# Tuning a nanobody against an Enterococcus YokE-like PH domain-containing protein

The starting design is a 121-residue nanobody that lies against its target, a YokE-like PH domain-containing protein from Enterococcus, using all three CDR loops and one face of its framework.

Target sequence: MGFILQHEELKNYLKERNLLFGSDKIVYAQLPAENYAWLSITTKSIVILQVDMFGRLVKEGELVLNAEQTAFRFMENTFASYNFIAKENEKNEEFFIFKISKRILGNKQHKRDLEDLKQLYIKK

Starting design: QVQLVESGGGLVQAGGSLRLSCAASGFTDSLYQTWWYRQAPGKEREWVAAISNRSGRTWYADSVKGRFTISRDNAKNTVYLQMNSLKPEDTAVYYCNVTVLLDDDDYDNYWGQGTQVTVSA

Computed backbone of the complex, before any changes:
Amino acid sequence: MGFILQHEELKNYLKERNLLFGSDKIVYAQLPAENYAWLSITTKSIVILQVDMFGRLVKEGELVLNAEQTAFRFMENTFASYNFIAKENEKNEEFFIFKISKRILGNKQHKRDLEDLKQLYIKK
Amino acid sequence: QVQLVESGGGLVQAGGSLRLSCAASGFTDSLYQTWWYRQAPGKEREWVAAISNRSGRTWYADSVKGRFTISRDNAKNTVYLQMNSLKPEDTAVYYCNVTVLLDDDDYDNYWGQGTQVTVSA
């Protein structure tokens, strides 16, 4: 993991790509292949922004997932992290898993956005 | 045992096409996704395309949209990546990955060995 982007930089990129919706919560995550990405999450979409070995955004490497038909859960993985799981609501036919540290050194907004997401999506 | 075997890589001129295969064994009723990743020399592995085993939905990185198509043949338990309009920038080792959702919302990863794709100018 290289240097850590700030939310203003991430929002500028999302706006440039027409992927910023104003309610975006932006968190840093590890994917199952142990690579890293920034996630921009709204009720309508999850945008996955790949980073390179220096922590810079990979141009045009983003993936966009439709969140409207997707159930989300945060499951505590360790004292320091969550698994954030997105599953198709009614058919349970697809999923995505992200490992999200509770905090990221050098980016305090990550923790704030993560707490907002938890309030929106935590279910028992 | 779960095993993944990639094939179909090779040397091709810019503008050409290749079809990669990822043959899987050991998966029956699990919910999983097959991903293609690539890793160019000196760079980190990056995802390229994905397909869900049940829904058949696909996702593509913007850098390959319109040029690459991921598909699956459930009878053969094989996922394909059709790569058209290849560019030198597509030169990389291509890996298939299967991510399986487990009970307790954890996961397992399985990787193939990789197949080299080289695109000459």

All structures here are predicted, and each verdict on binding comes from scoring them, not from measurement. Numbering is sequential along each chain rather than by an antibody scheme, and residues are the binder's unless marked as the target's.

CDR1 and CDR2 gather around the target's E93 to F96 stretch, while CDR3 reaches target P32, I85 and I97. In the framework, W47 rests on target I48, Q50 and L63, and D62 forms a salt bridge with target R17. This design is the first reference, the running best on which mutations are made and judged.

## 1. D104G

What happens when D104G removes an acidic side chain from CDR3?

Prediction: The mutation is predicted to be neutral, and the reference stays. Neither aspartate nor glycine makes lasting contact with the target, which may explain the indifference.

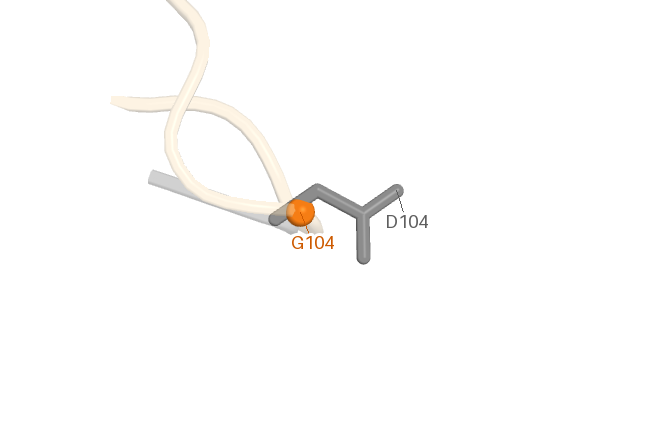
D104G, with no target residue near enough to draw; close-ups show old side chains in gray, new ones in orange and target residues in blue. These views use one predicted model apiece and draw its polar contacts as dashes; the description keeps to bonds found in a majority of the models.

## 2. Y107R

How does Y107R, trading a CDR3 ring for a positive charge, fare?

Prediction: This design is inferior by the score and is dropped. Tyrosine lies against target P32 and I97, whereas the arginine design cannot be placed reliably. A flat ring probably suits those nonpolar neighbors better.

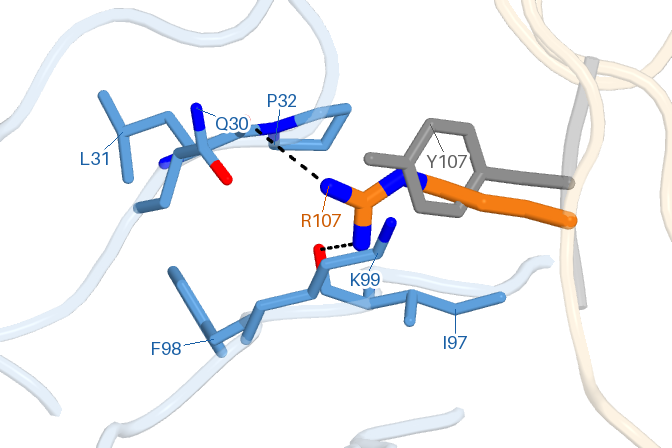
Y107R near target P32, I97 and K99.

## 3. T99I/D104G/D105R

What comes of combining T99I/D104G/D105R in CDR3?

Prediction: The set is predicted to improve binding and becomes the reference. D105 paired with target R73; R105 instead pairs with target E76 and touches target F74, I85 and F95, though it nears the like charge of target K123. I99 keeps threonine's contact with target P32 but not with target F95, and G104 stays free.

Elsewhere, Y32 replaces Q33 in bonding to the target F95 backbone, and L31 loses its contacts. The new salt bridge may contribute, but no single mutation can take the credit.

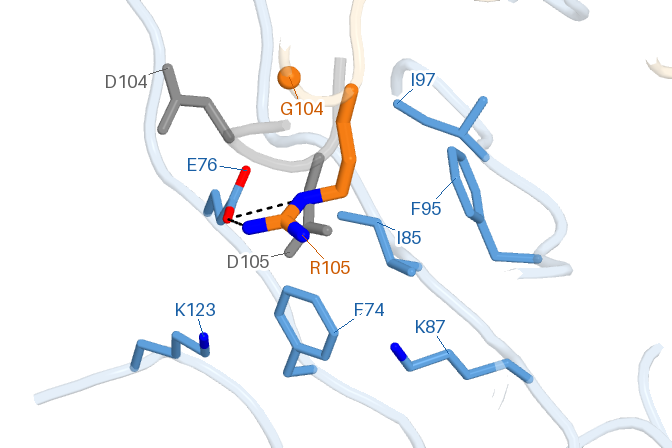
D105R and D104G with target F74, E76, I85, F95 and K123.

## 4. R57W

What does R57W do in CDR2?

Prediction: It is predicted to be very harmful, so R57 stays. In the reference, arginine leans on target Q69 and forms a salt bridge with target E88. Tryptophan yields no dependable pose, perhaps because a bulky, uncharged ring suits this acidic patch poorly.

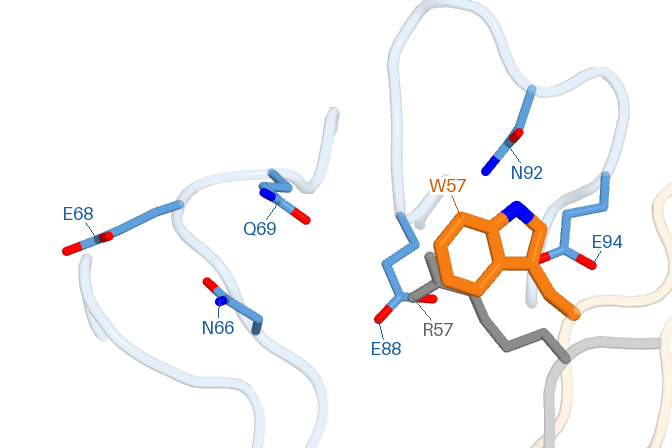
R57W among target E68, Q69, E88 and E94.

## 5. S52G/N53S

How does CDR2 respond to the smaller residues of S52G/N53S?

Prediction: The pair is predicted to be beneficial and is carried forward. Position 52 gives up its hydrogen bond to target E94, while position 53, previously unengaged, bonds to that glutamate through its backbone. L31 returns to target E93, Q33 takes back the target F95 backbone from Y32, and W59 bonds to target Q69. The loop may be settling differently, though the two mutations' effects cannot be separated.

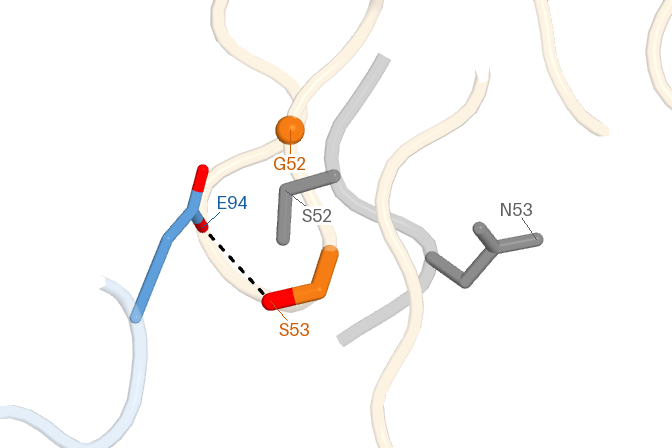
S52G/N53S beside target E94.

## 6. S53A

What follows when S53A removes the new serine's hydroxyl?

Prediction: The design is superior by the score and becomes the reference. Alanine keeps the backbone hydrogen bond to target E94 and also nestles against it, while W59 gains a bond to the target V64 backbone. The hydroxyl appears dispensable, since the main chain does the bonding.

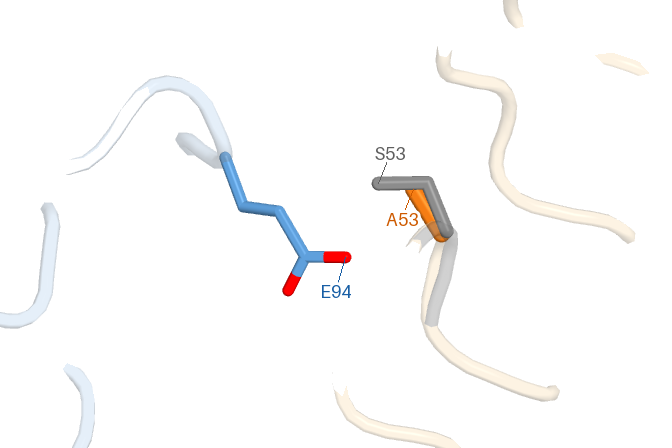
S53A beside target E94.

## 7. R105Q

What if R105Q leaves this CDR3 position polar but uncharged?

Prediction: The mutation is predicted to impair binding severely and is discarded. Arginine's salt bridge with target E76 and contact with target I85 give way to contact with target M75 and a backbone bond to target N83. Losing the charge pair is a likely cause.

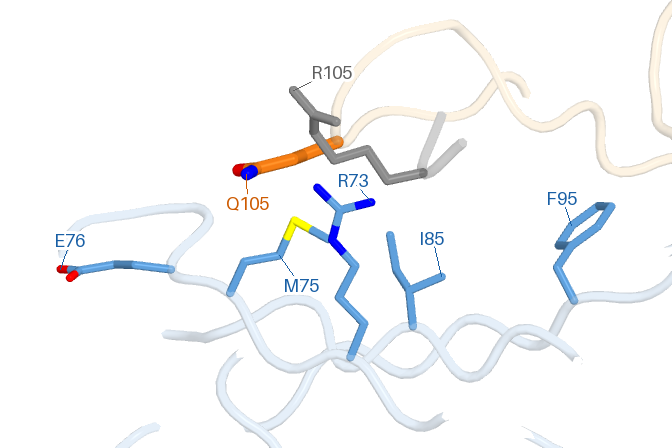
R105Q with target M75, E76 and I85.

## 8. R105F

How does an aromatic ring, R105F, compare at the same position?

Prediction: It is far inferior by the score, and arginine remains. Phenylalanine spreads over target F74 to E76 and N83 to I85 but cannot form a salt bridge. Broader packing apparently does not make up for the charge.

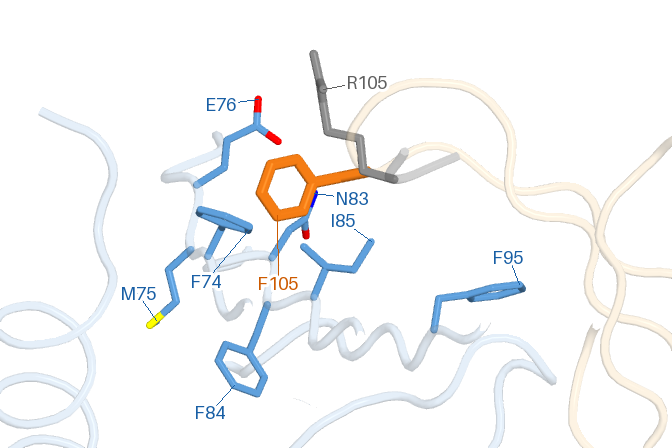
R105F with target F74, M75, E76, N83, F84 and I85.

## 9. I99L/G104D/R105G

What is the effect of I99L/G104D/R105G in CDR3?

Prediction: The combination is predicted to be strongly deleterious and is not kept. In the reference, I99 meets target P32, G104 grazes the surface and R105 pairs with target E76. The variant has no trustworthy pose. Glycine cannot supply that salt bridge, but the other mutations may share the blame.

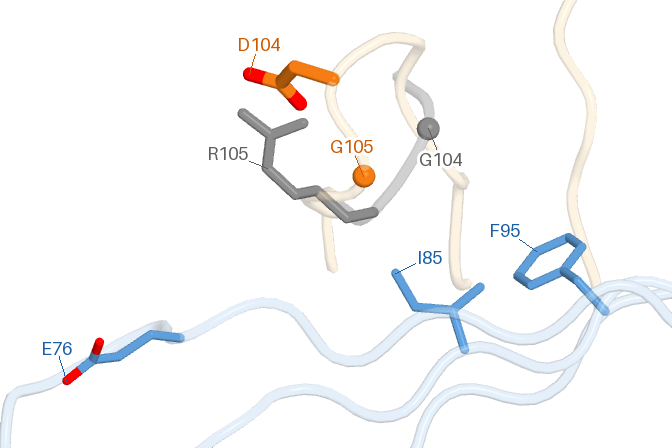
R105G and G104D near target E76, I85 and F95.

## 10. R54N/N97M/D103T

Where does R54N/N97M/D103T, spanning CDR2 and CDR3, lead?

Prediction: The design is far inferior by the score, so the reference holds. R54 forms a salt bridge with target E93 and a backbone bond to target E94, while N97 only brushes target A33 and D103 has no stable partner. The lost positive charge is a plausible cause, but the variant's placement is uncertain and no mutation is isolated.

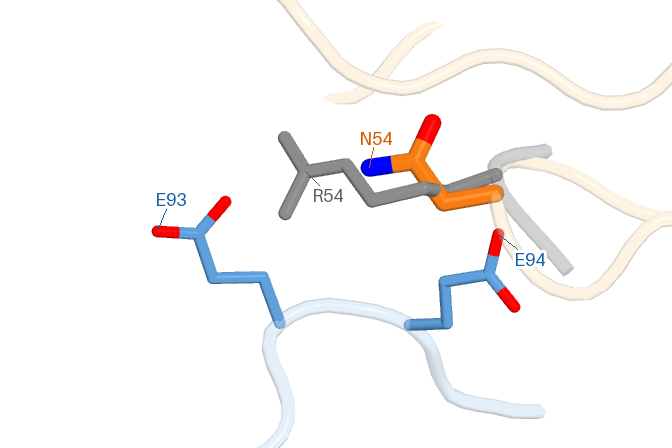
R54N, laid onto the earlier design's pose, with target E93 and E94.

## 11. Y107H

What does the smaller ring of Y107H mean for CDR3?

Prediction: Histidine is predicted to be very harmful and is set aside. Tyrosine now lies along target P32, I97 and K99 and hydrogen-bonds to that lysine. As with arginine, no reliable pose emerges, suggesting that tyrosine's broad ring, and possibly its hydroxyl, matters.

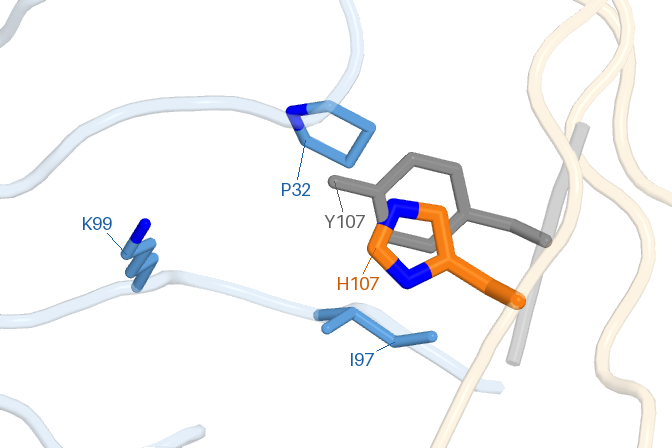
Y107H with target P32, I97 and K99.

## 12. L31T

How does CDR1 take the shorter, more polar side chain of L31T?

Prediction: The change is predicted to impair binding sharply, and leucine stays. L31 rests against target E93, whereas threonine merely skims target F95. W47 and W59 also lose hydrogen bonds to the target backbone, so leucine's reach may help seat the wider interface.

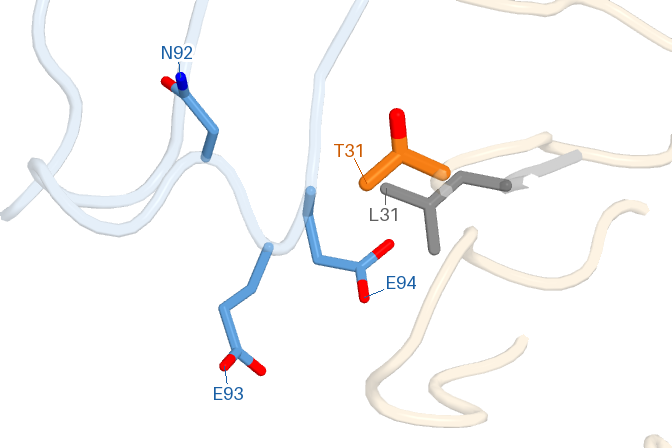
L31T near target N92, E93 and E94.

## 13. S55L/R105Y/N109S

What results from S55L/R105Y/N109S across CDR2 and CDR3?

Prediction: By the score, this design is far inferior and goes no further. L55 keeps the backbone bond to target E94 but swaps serine's side-chain bond for packing. Y105 touches target R73, M75, I85 and K87 without the bridge to target E76, and position 109 stays marginal. The result fits the other replacements of R105, although S55L or N109S could also contribute.

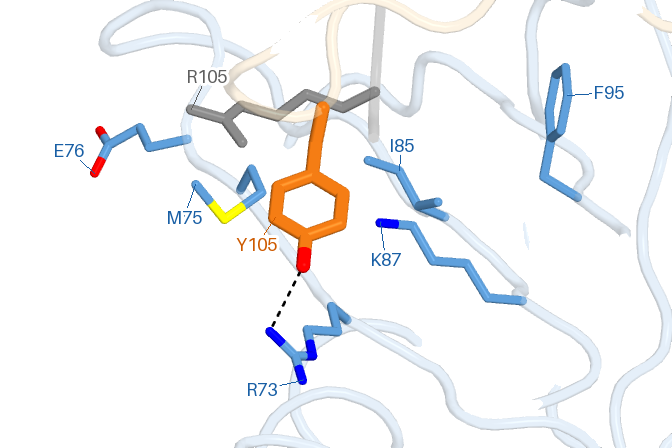
R105Y with target R73, M75, E76, I85 and K87.

## 14. I99K

What happens when I99K adds a charge to CDR3?

Prediction: Lysine is predicted to be highly deleterious, so isoleucine is retained. I99 sits against target P32, and the lysine design finds no convincing placement. A charged group is probably costly beside this nonpolar ring.

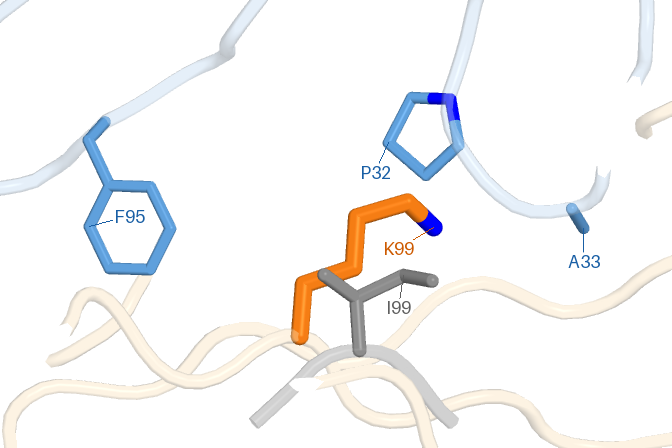
I99K with target P32, A33 and F95.

## 15. D106G

How does D106G, removing a CDR3 side chain, turn out?

Prediction: It is predicted to impair binding greatly and is not adopted. Aspartate only grazes target F95, and glycine target I97, so local contacts do not explain the result. W47 and W59 lose bonds to the target backbone, hinting that a looser loop may shift the whole binder.

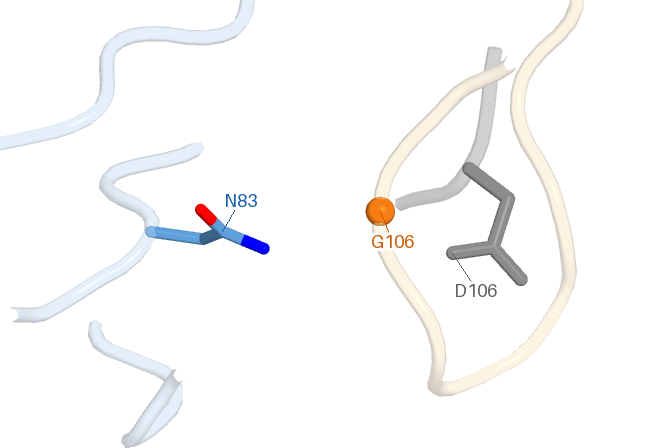
D106G near target N83.

## What does this target want from a binder?

The best overall is design 6, which carries S52G/N53A/T99I/D104G/D105R. It is far superior to the start by the score, and its interface is predicted with moderate confidence.

Final design: QVQLVESGGGLVQAGGSLRLSCAASGFTDSLYQTWWYRQAPGKEREWVAAIGARSGRTWYADSVKGRFTISRDNAKNTVYLQMNSLKPEDTAVYYCNVIVLLDGRDYDNYWGQGTQVTVSA

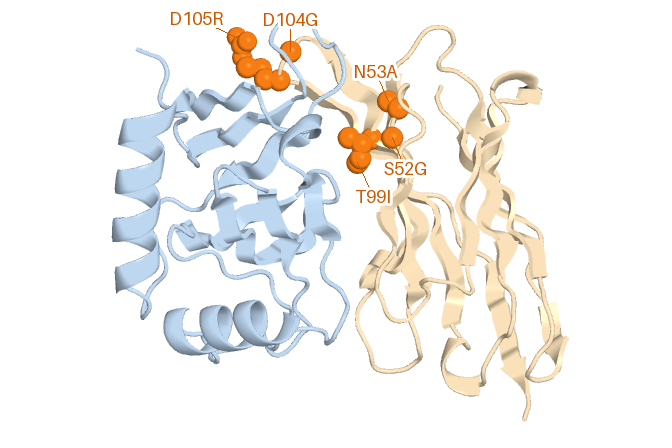
The final complex, with the target pale blue, the binder pale orange and side chains that differ from the start as orange spheres.

In CDR3, the predictions favor arginine at 105 facing target E76, tyrosine at 107 across target P32, I97 and K99, and nonpolar isoleucine at 99. In CDR2, they favor small residues at 52 and 53, backbone bonds from 53 to 55 onto target E94, and arginine near target glutamates at 57 and, less certainly, 54. L31 and D106 are worth keeping despite their modest contacts. W47, W59 and D62 also carry the modelled interface, though they go untested.

The predictions argue against removing the positive charge at 57 or 105, even for a large aromatic ring, and against putting lysine at 99, replacing Y107 or assuming that a lightly touching residue can become glycine at no cost.